# Shaping a nanobody against the mRNA interferase RelE/StbE

An arginine sits in a loop of RelE/StbE from Hyphomicrobiales, a positive charge beside a helical surface rich in alanine and leucine. What should a nanobody offer such a site? Every structure and outcome here comes from computation, and none has been measured in an experiment.

Target sequence: MKTVTYTSAALADLAKHRNRAAKIMDKVERYAADGLGNVKQLTGSPAKRLRVGDFRVIFEETATTITVSRIAPRGGIYD

Starting nanobody: QVQLQESGGGSVQAGGSLKLSCAASGRSIQYSTIGWFRQAPGQDREFVATINIFGDTDYADSVKGRFTISRDNAKNTGYLQMNSLKPEDTAVYYCAAKRSLPLRRVSDADYWGQGTQVTVSS

The two are predicted to dock like this:
């Protein structure tokens, strides 16, 4: 199971969408545990995105960690 | 693994104060919701207070205005300040943590401490 951390930007993004924060965090924890989720690598970047409903979770992943950098609704620059 | 260790329990007279600590080890809790629950003899474990990763707090009605939950992420520790204690507050107090949110029910918790006794005499 990988350790999940959030950047200050990601925490601010979660705070803007408090009503969805639980589901978003649960899906990130599930991915960290089992590798399950709708994940794609972003073009031209080591970052990946995880789809959670209408939101995209932008993260980087090592063998032991997941660092969430942004959380944004669909239709933005992380589609 | 996260291990949670409560401290600060003891005996006080009604109207007194205690501050409980919940020290975590093995993993940072800064991205976790911390909660306090309590269990009186012969009763089910009940919700007391919670503080999430944003600093939002919530309290059981029976403790509002008297108890304050807080956290110090640098010390990997949560706290429960208990003021104006009543004999009805006598219980074993358990710290709990959840890797996400919310933490309001016993079934929500990912980790539990072993509990610390609080006894309030009249």
């Amino acid at each position: 199971m990988k350790t999940v951390t959030y950047t200050s930007a990601a925490l601010a993004d979660l705070a803007k969408h408090r009503n969805r924060a639980a589901k978003i965090m649960d899906k990130v924890e599930r991915y960290a545990a089992d590798g399950l989720g709708n994940v794609k690598q972003l073009t031209g970047s080591p970052a990946k995105r995880l789809r959670v409903g209408d939101f995209r979770v932008i993260f980087e992943e090592t063998a032991t960690t997941i660092t969430v950098s942004r959380i944004a609704p669909r239709g933005g620059i992380y589609d | 693994q996260v291990q949670l260790q409560e401290s600060g329990g003891g005996s006080v007279q009604a109207g007194g104060s205690l501050k409980l600590s919940c020290a975590a080890s093995g993993r940072s809790i800064q991205y976790s919701t911390i909660g306090w629950f309590r269990q009186a003899p012969g009763q089910d474990r009940e919700f007391v207070a919670t503080i999430n990763i944003f600093g939002d707090t919530d309290y059981a009605d029976s403790v509002k205005g008297r108890f304050t939950i807080s956290r110090d992420n640098a010390k990997n520790t949560g706290y429960l300040q208990m003021n104006s204690l009543k004999p009805e507050d006598t219980a074993v107090y358990y710290c709990a943590a959840k890797r996400s949110l919310p933490l309001r029910r016993v079934s929500d918790a990912d980790y539990w401490g072993q509990g610390t006794q609080v006894t309030v005499s009249s």

That arginine is the target's R18. The nanobody's CDR2 meets it with a salt bridge from D56, while F54 lies against target L14, A15, R18 and A21. In CDR1, Y31 rests on target T5, Y6 and L11, and R27 pairs with target E29. In CDR3, R99 also pairs with E29, and S100 hydrogen-bonds to target D26.

All changes are made to the nanobody, and each variant is compared with the working design, the best so far.

## 1. What does F54→L do?

It is predicted to be strongly deleterious. Phenylalanine spans target L14, A15, R18 and A21, but with leucine the nanobody has no reliable placement. Both are hydrophobic, so the ring's size or flatness probably matters.

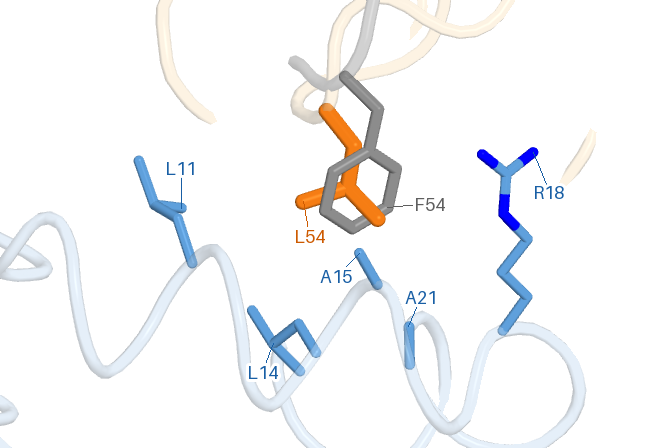
F54→L, with the old side chain gray, the new one orange, and target L11, L14, A15, R18 and A21 blue. These views use one predicted model apiece and draw its polar contacts as dashes; a bond that most other predictions lack is treated as absent in the text.

## 2. How does S100→L fare?

This too is predicted to be highly deleterious, and the binding arrangement becomes uncertain. Leucine cannot repeat serine's hydrogen bond to target D26, and its bulk may be hard to accommodate.

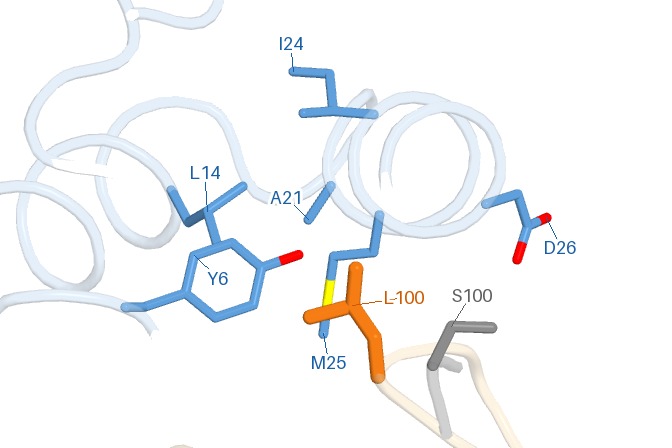
S100→L laid onto the earlier pose, near target A21, M25 and D26.

## 3. What about F54→N?

The prediction is deleterious, with no dependable pose. A small polar amide is presumably a poor cover for the leucine and alanines that the ring touches on the target.

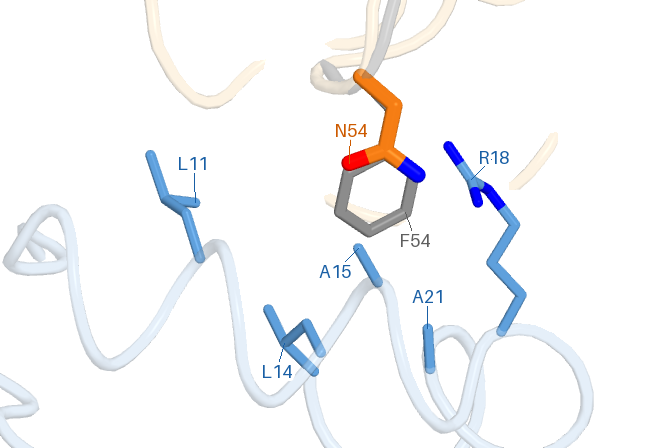
F54→N overlaid on the earlier pose, beside target L14, A15, R18 and A21.

## 4. What follows from F54→T + D56→L + R99→N?

Together they are predicted to be severely deleterious. The variant gives up the ring and the charges that pair with target R18 and E29, and no convincing complex emerges. The three effects cannot be separated.

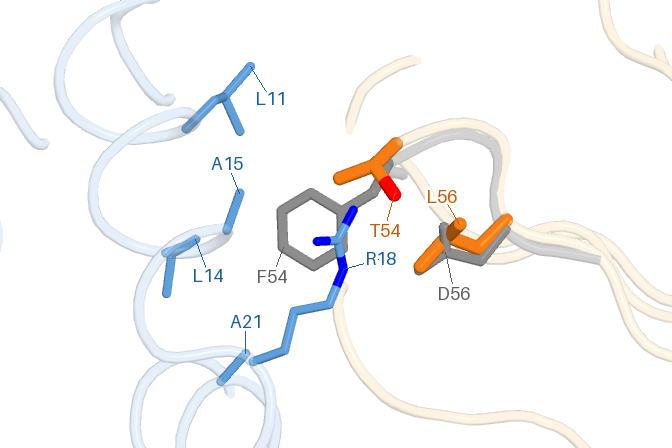
F54→T + D56→L placed on the earlier pose, with target L14, A15 and R18.

## 5. Where does Y31→K + F54→D + S100→P lead?

To a strongly deleterious prediction. Two aromatic contacts and the hydroxyl that bonds to target D26 disappear at once. All three binding loops are altered, and any of them could account for the unresolved pose.

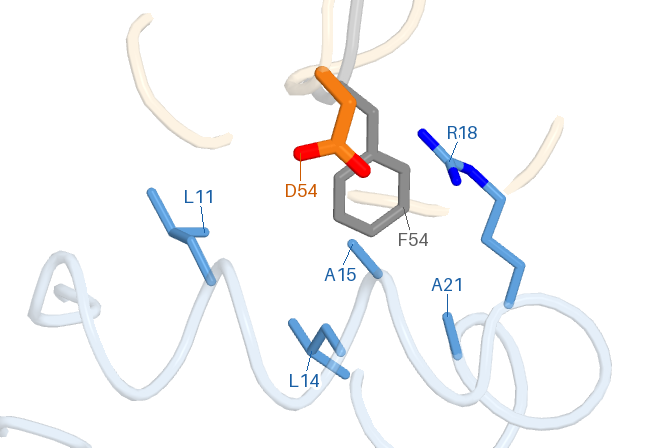
F54→D superimposed on the earlier pose, near target L14, A15, R18 and A21.

## 6. What happens with F54→Y?

Even this conservative change is predicted to be highly deleterious, leaving the nanobody's position in doubt. Tyrosine keeps the ring, so its added hydroxyl seems ill suited to the largely nonpolar patch around target L14 and A15.

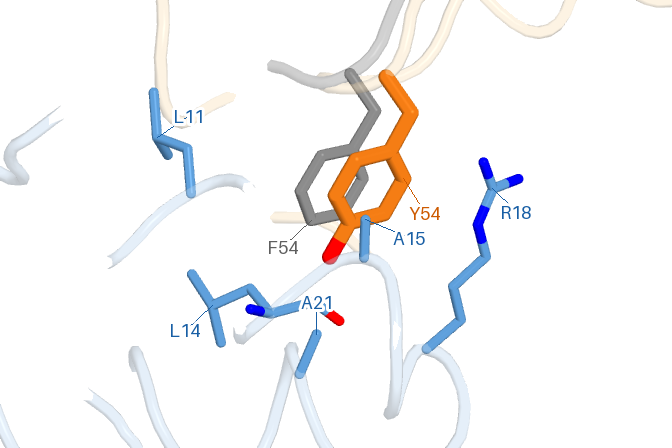
F54→Y beside target L14, A15, R18 and A21.

## 7. How about P102→F?

It is predicted to be beneficial, and this variant becomes the working design. Proline at this CDR3 position has no lasting contact, whereas phenylalanine rests against target A22, plausibly burying more nonpolar surface. Elsewhere, the nanobody's R27 now touches target T3.

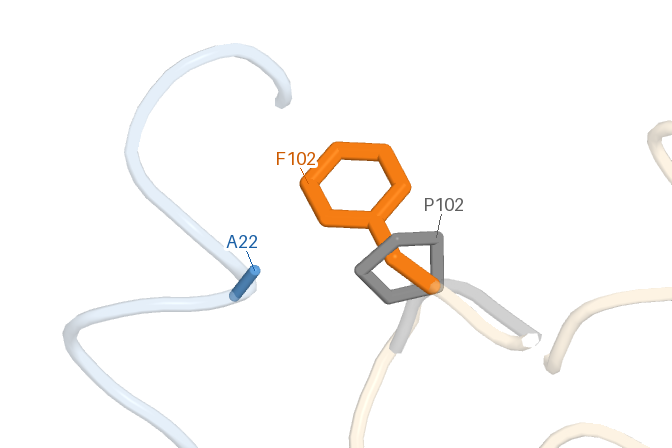
P102→F next to target A22.

## 8. What comes of Y31→E + F54→M + R99→V?

A large deleterious effect is predicted, with no trustworthy pose. The rings facing target Y6 and L14 are gone, as is the charge that pairs with target E29. Methionine keeps position 54 hydrophobic, but its own effect is hidden among the others.

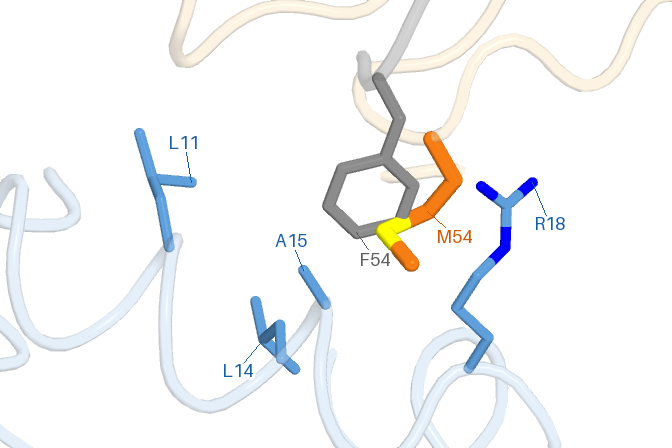
F54→M with target L11, L14, A15 and R18.

## 9. What does R27→T do?

On its own, it is predicted to be deleterious. Arginine reaches target T3, while the shorter threonine finds no steady partner. That lost contact may explain the cost in this setting.

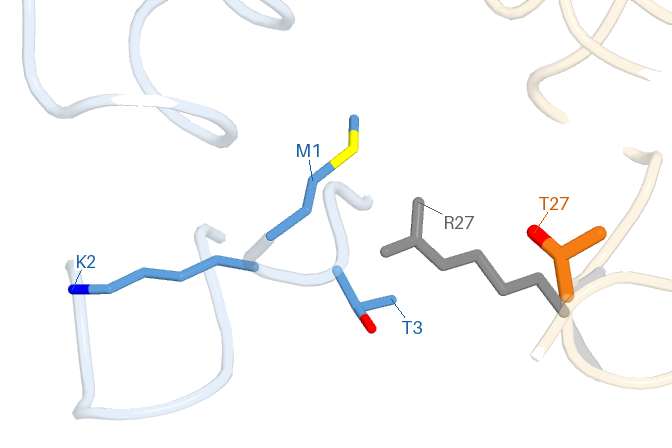
R27→T near target M1, K2 and T3.

## 10. And S100→G?

The prediction is sharply deleterious, and the complex is no longer well defined. In the working design, serine hydrogen-bonds to both target D26 and the backbone of target A22. Glycine lacks the hydroxyl and may also loosen CDR3.

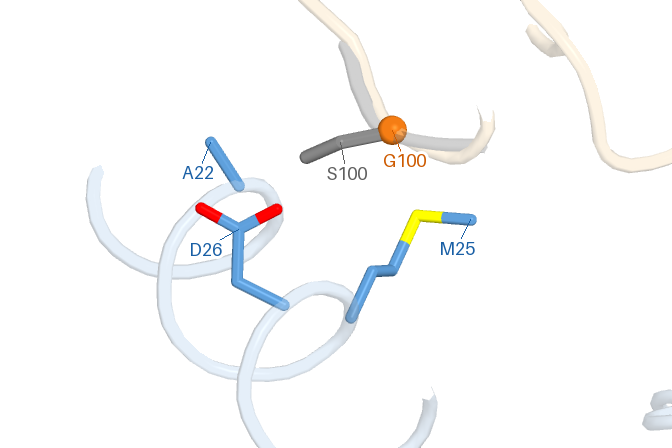
S100→G beside target A22, M25 and D26.

## 11. How does F54→E + D56→Y + R99→H fare?

This set is predicted to be strongly deleterious and yields no credible pose. It puts a charge where the ring meets target L14 and A15, removes the acid paired with target R18, and offers target E29 a mostly uncharged histidine. Each could contribute.

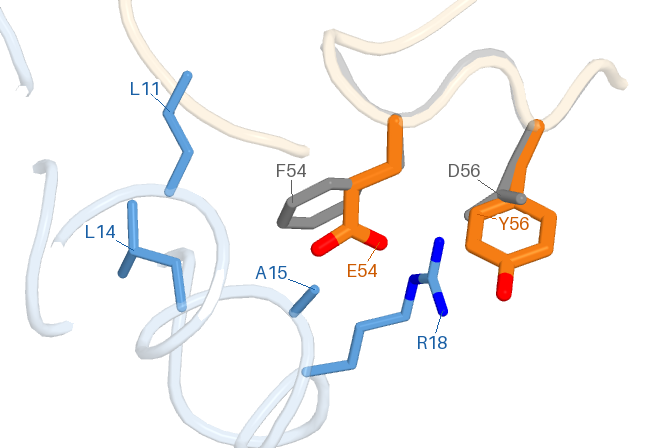
F54→E + D56→Y laid onto the earlier pose, with target L14, A15 and R18.

## 12. What about R27→W + Y31→M + R99→H?

Again the predicted effect is highly deleterious. The original residues touch target T3, the region around target Y6, and target E29, respectively. Their replacements cannot be placed with confidence, so the contacts single out no cause.

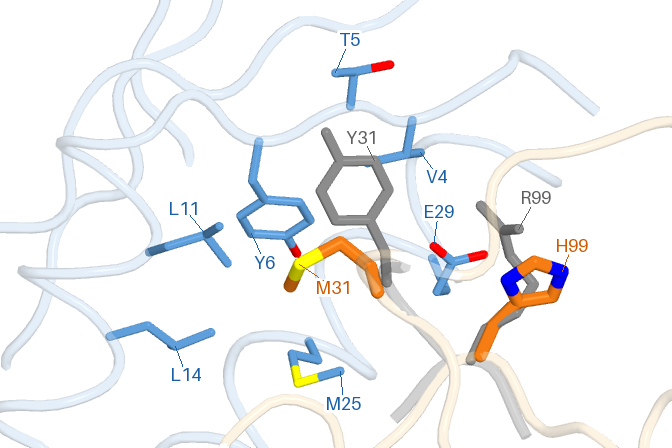
Y31→M + R99→H near target T5, Y6, L11 and E29.

## 13. What follows from R27→T + Y31→Q + S100→N?

The combination is predicted to be strongly beneficial, and all three changes enter the working design.

The nanobody's Q31 keeps tyrosine's packing and backbone hydrogen bond with target Y6 and adds a bond to the backbone of target V4. An amide can both donate and accept hydrogen bonds, which may suit this strand. Position 31 releases target T5 and L11, but the nanobody's Q30 takes up L11.

In CDR3, N100 retains the bond to the backbone of target A22 and now nestles against that residue, while the bond to target D26 goes. The nanobody's T27 has no steady contact. Since R27→T alone is deleterious, the gain probably comes from one or both amides, or from the changes acting together.

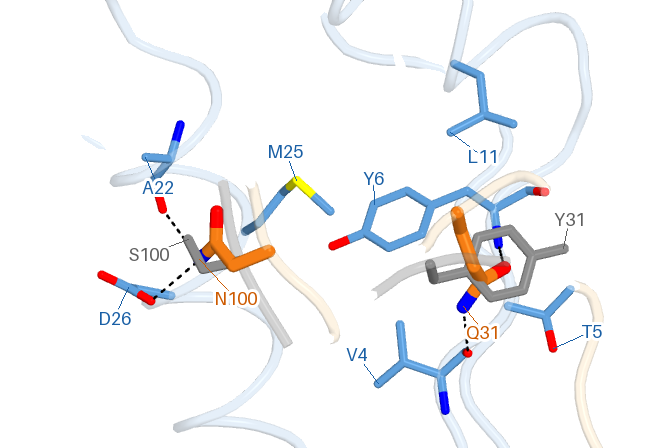
Y31→Q + S100→N with target V4, Y6, L11, A22 and D26.

## 14. Where does N100→Y lead?

It is predicted to be severely deleterious. Asparagine fits closely against target A22, whereas tyrosine leaves no reliable pose. As with leucine here, the side chain may be too bulky, and its hydroxyl is probably too distant to replace the hydrogen bond.

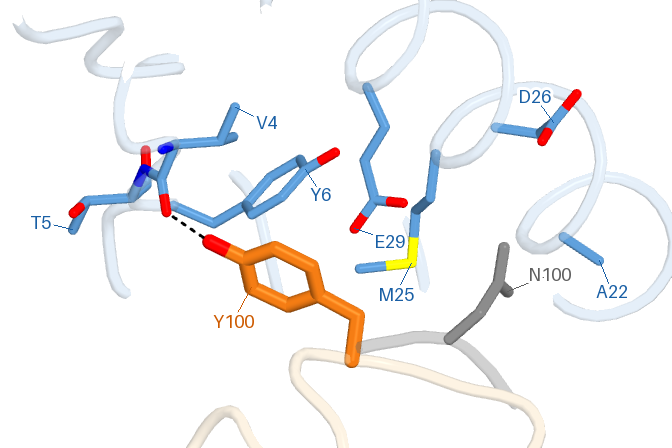
N100→Y among target Y6, A22, M25, D26 and E29.

## 15. What does F54→Y do in this working design?

The prediction remains strongly deleterious. This time a pose is available: tyrosine touches target L14, A15 and R18 and hydrogen-bonds to the L14 backbone, but loses target A21. Accommodating the hydroxyl may shift the ring, so an extra hydrogen bond need not improve a design.

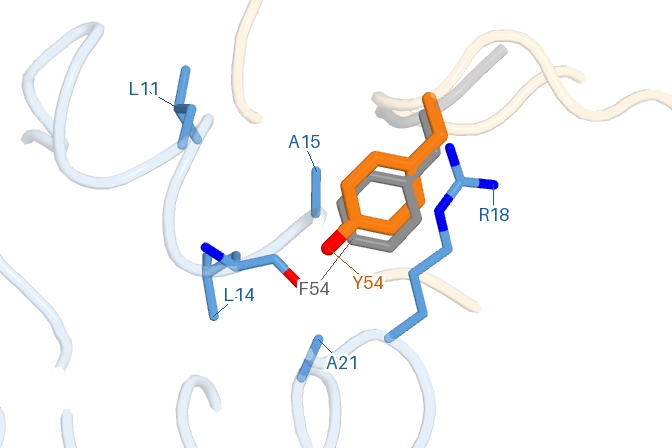
F54→Y near target L14, A15, R18 and A21.

## 16. What happens with D56→A?

It is predicted to be neutral, and the working design keeps D56. Alanine loses the salt bridge to target R18 and makes no steady contact in return. Perhaps the charge pair gains little over leaving both groups in water.

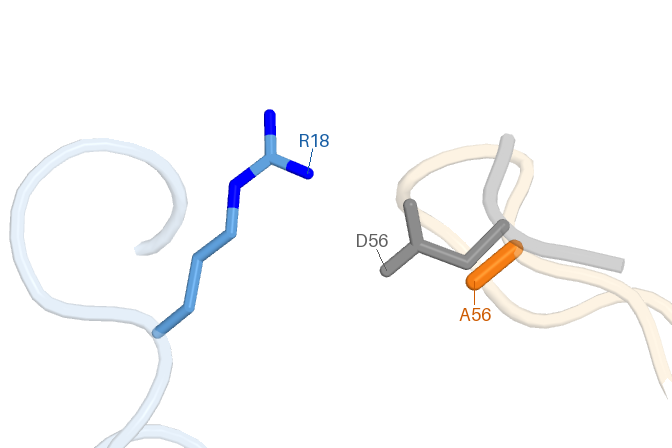
D56→A beside target R18.

## What does this target want from a binder?

The best design is variant 13, which carries R27→T + Y31→Q + S100→N + P102→F. It is predicted to be far better than the start, and its interface is modelled with confidence.

Final nanobody: QVQLQESGGGSVQAGGSLKLSCAASGTSIQQSTIGWFRQAPGQDREFVATINIFGDTDYADSVKGRFTISRDNAKNTGYLQMNSLKPEDTAVYYCAAKRNLFLRRVSDADYWGQGTQVTVSS

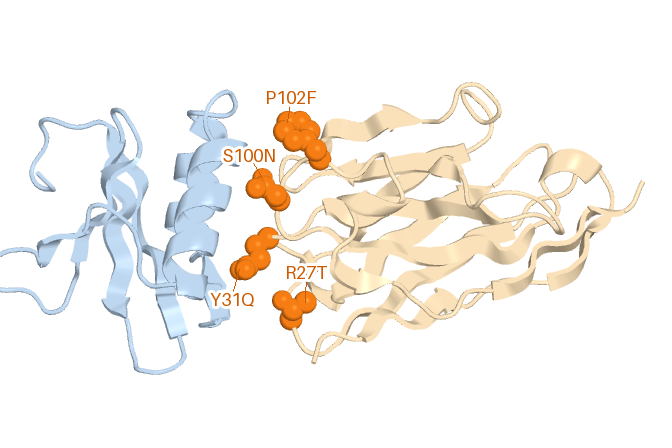
The final complex, with the target pale blue, the nanobody pale orange, and side chains that differ from the start as orange spheres.

Most clearly, the predictions favor phenylalanine at nanobody position 54, covering target L14, A15, R18 and A21. Leucine, asparagine and even tyrosine are each deleterious there. At position 100 they favor a compact hydrogen-bonding side chain, serine or asparagine, beside target A22, and argue against glycine or bulky replacements.

Around those anchors, the favored nanobody covers target A21, A22 and M25 with hydrophobic I53, L101 and F102. Its Q31 bonds to the backbone of target V4 and Y6, and its Q30 meets target L11. Its R99 pairs with target E29 and bonds to the V4 backbone, though positions 31 and 99 are never tested alone. Shortening R27 to threonine is favored only alongside the two amides.

As for the target's conspicuous R18, its salt bridge appears optional. The predictions put more weight on keeping the phenylalanine ring that lies beside it.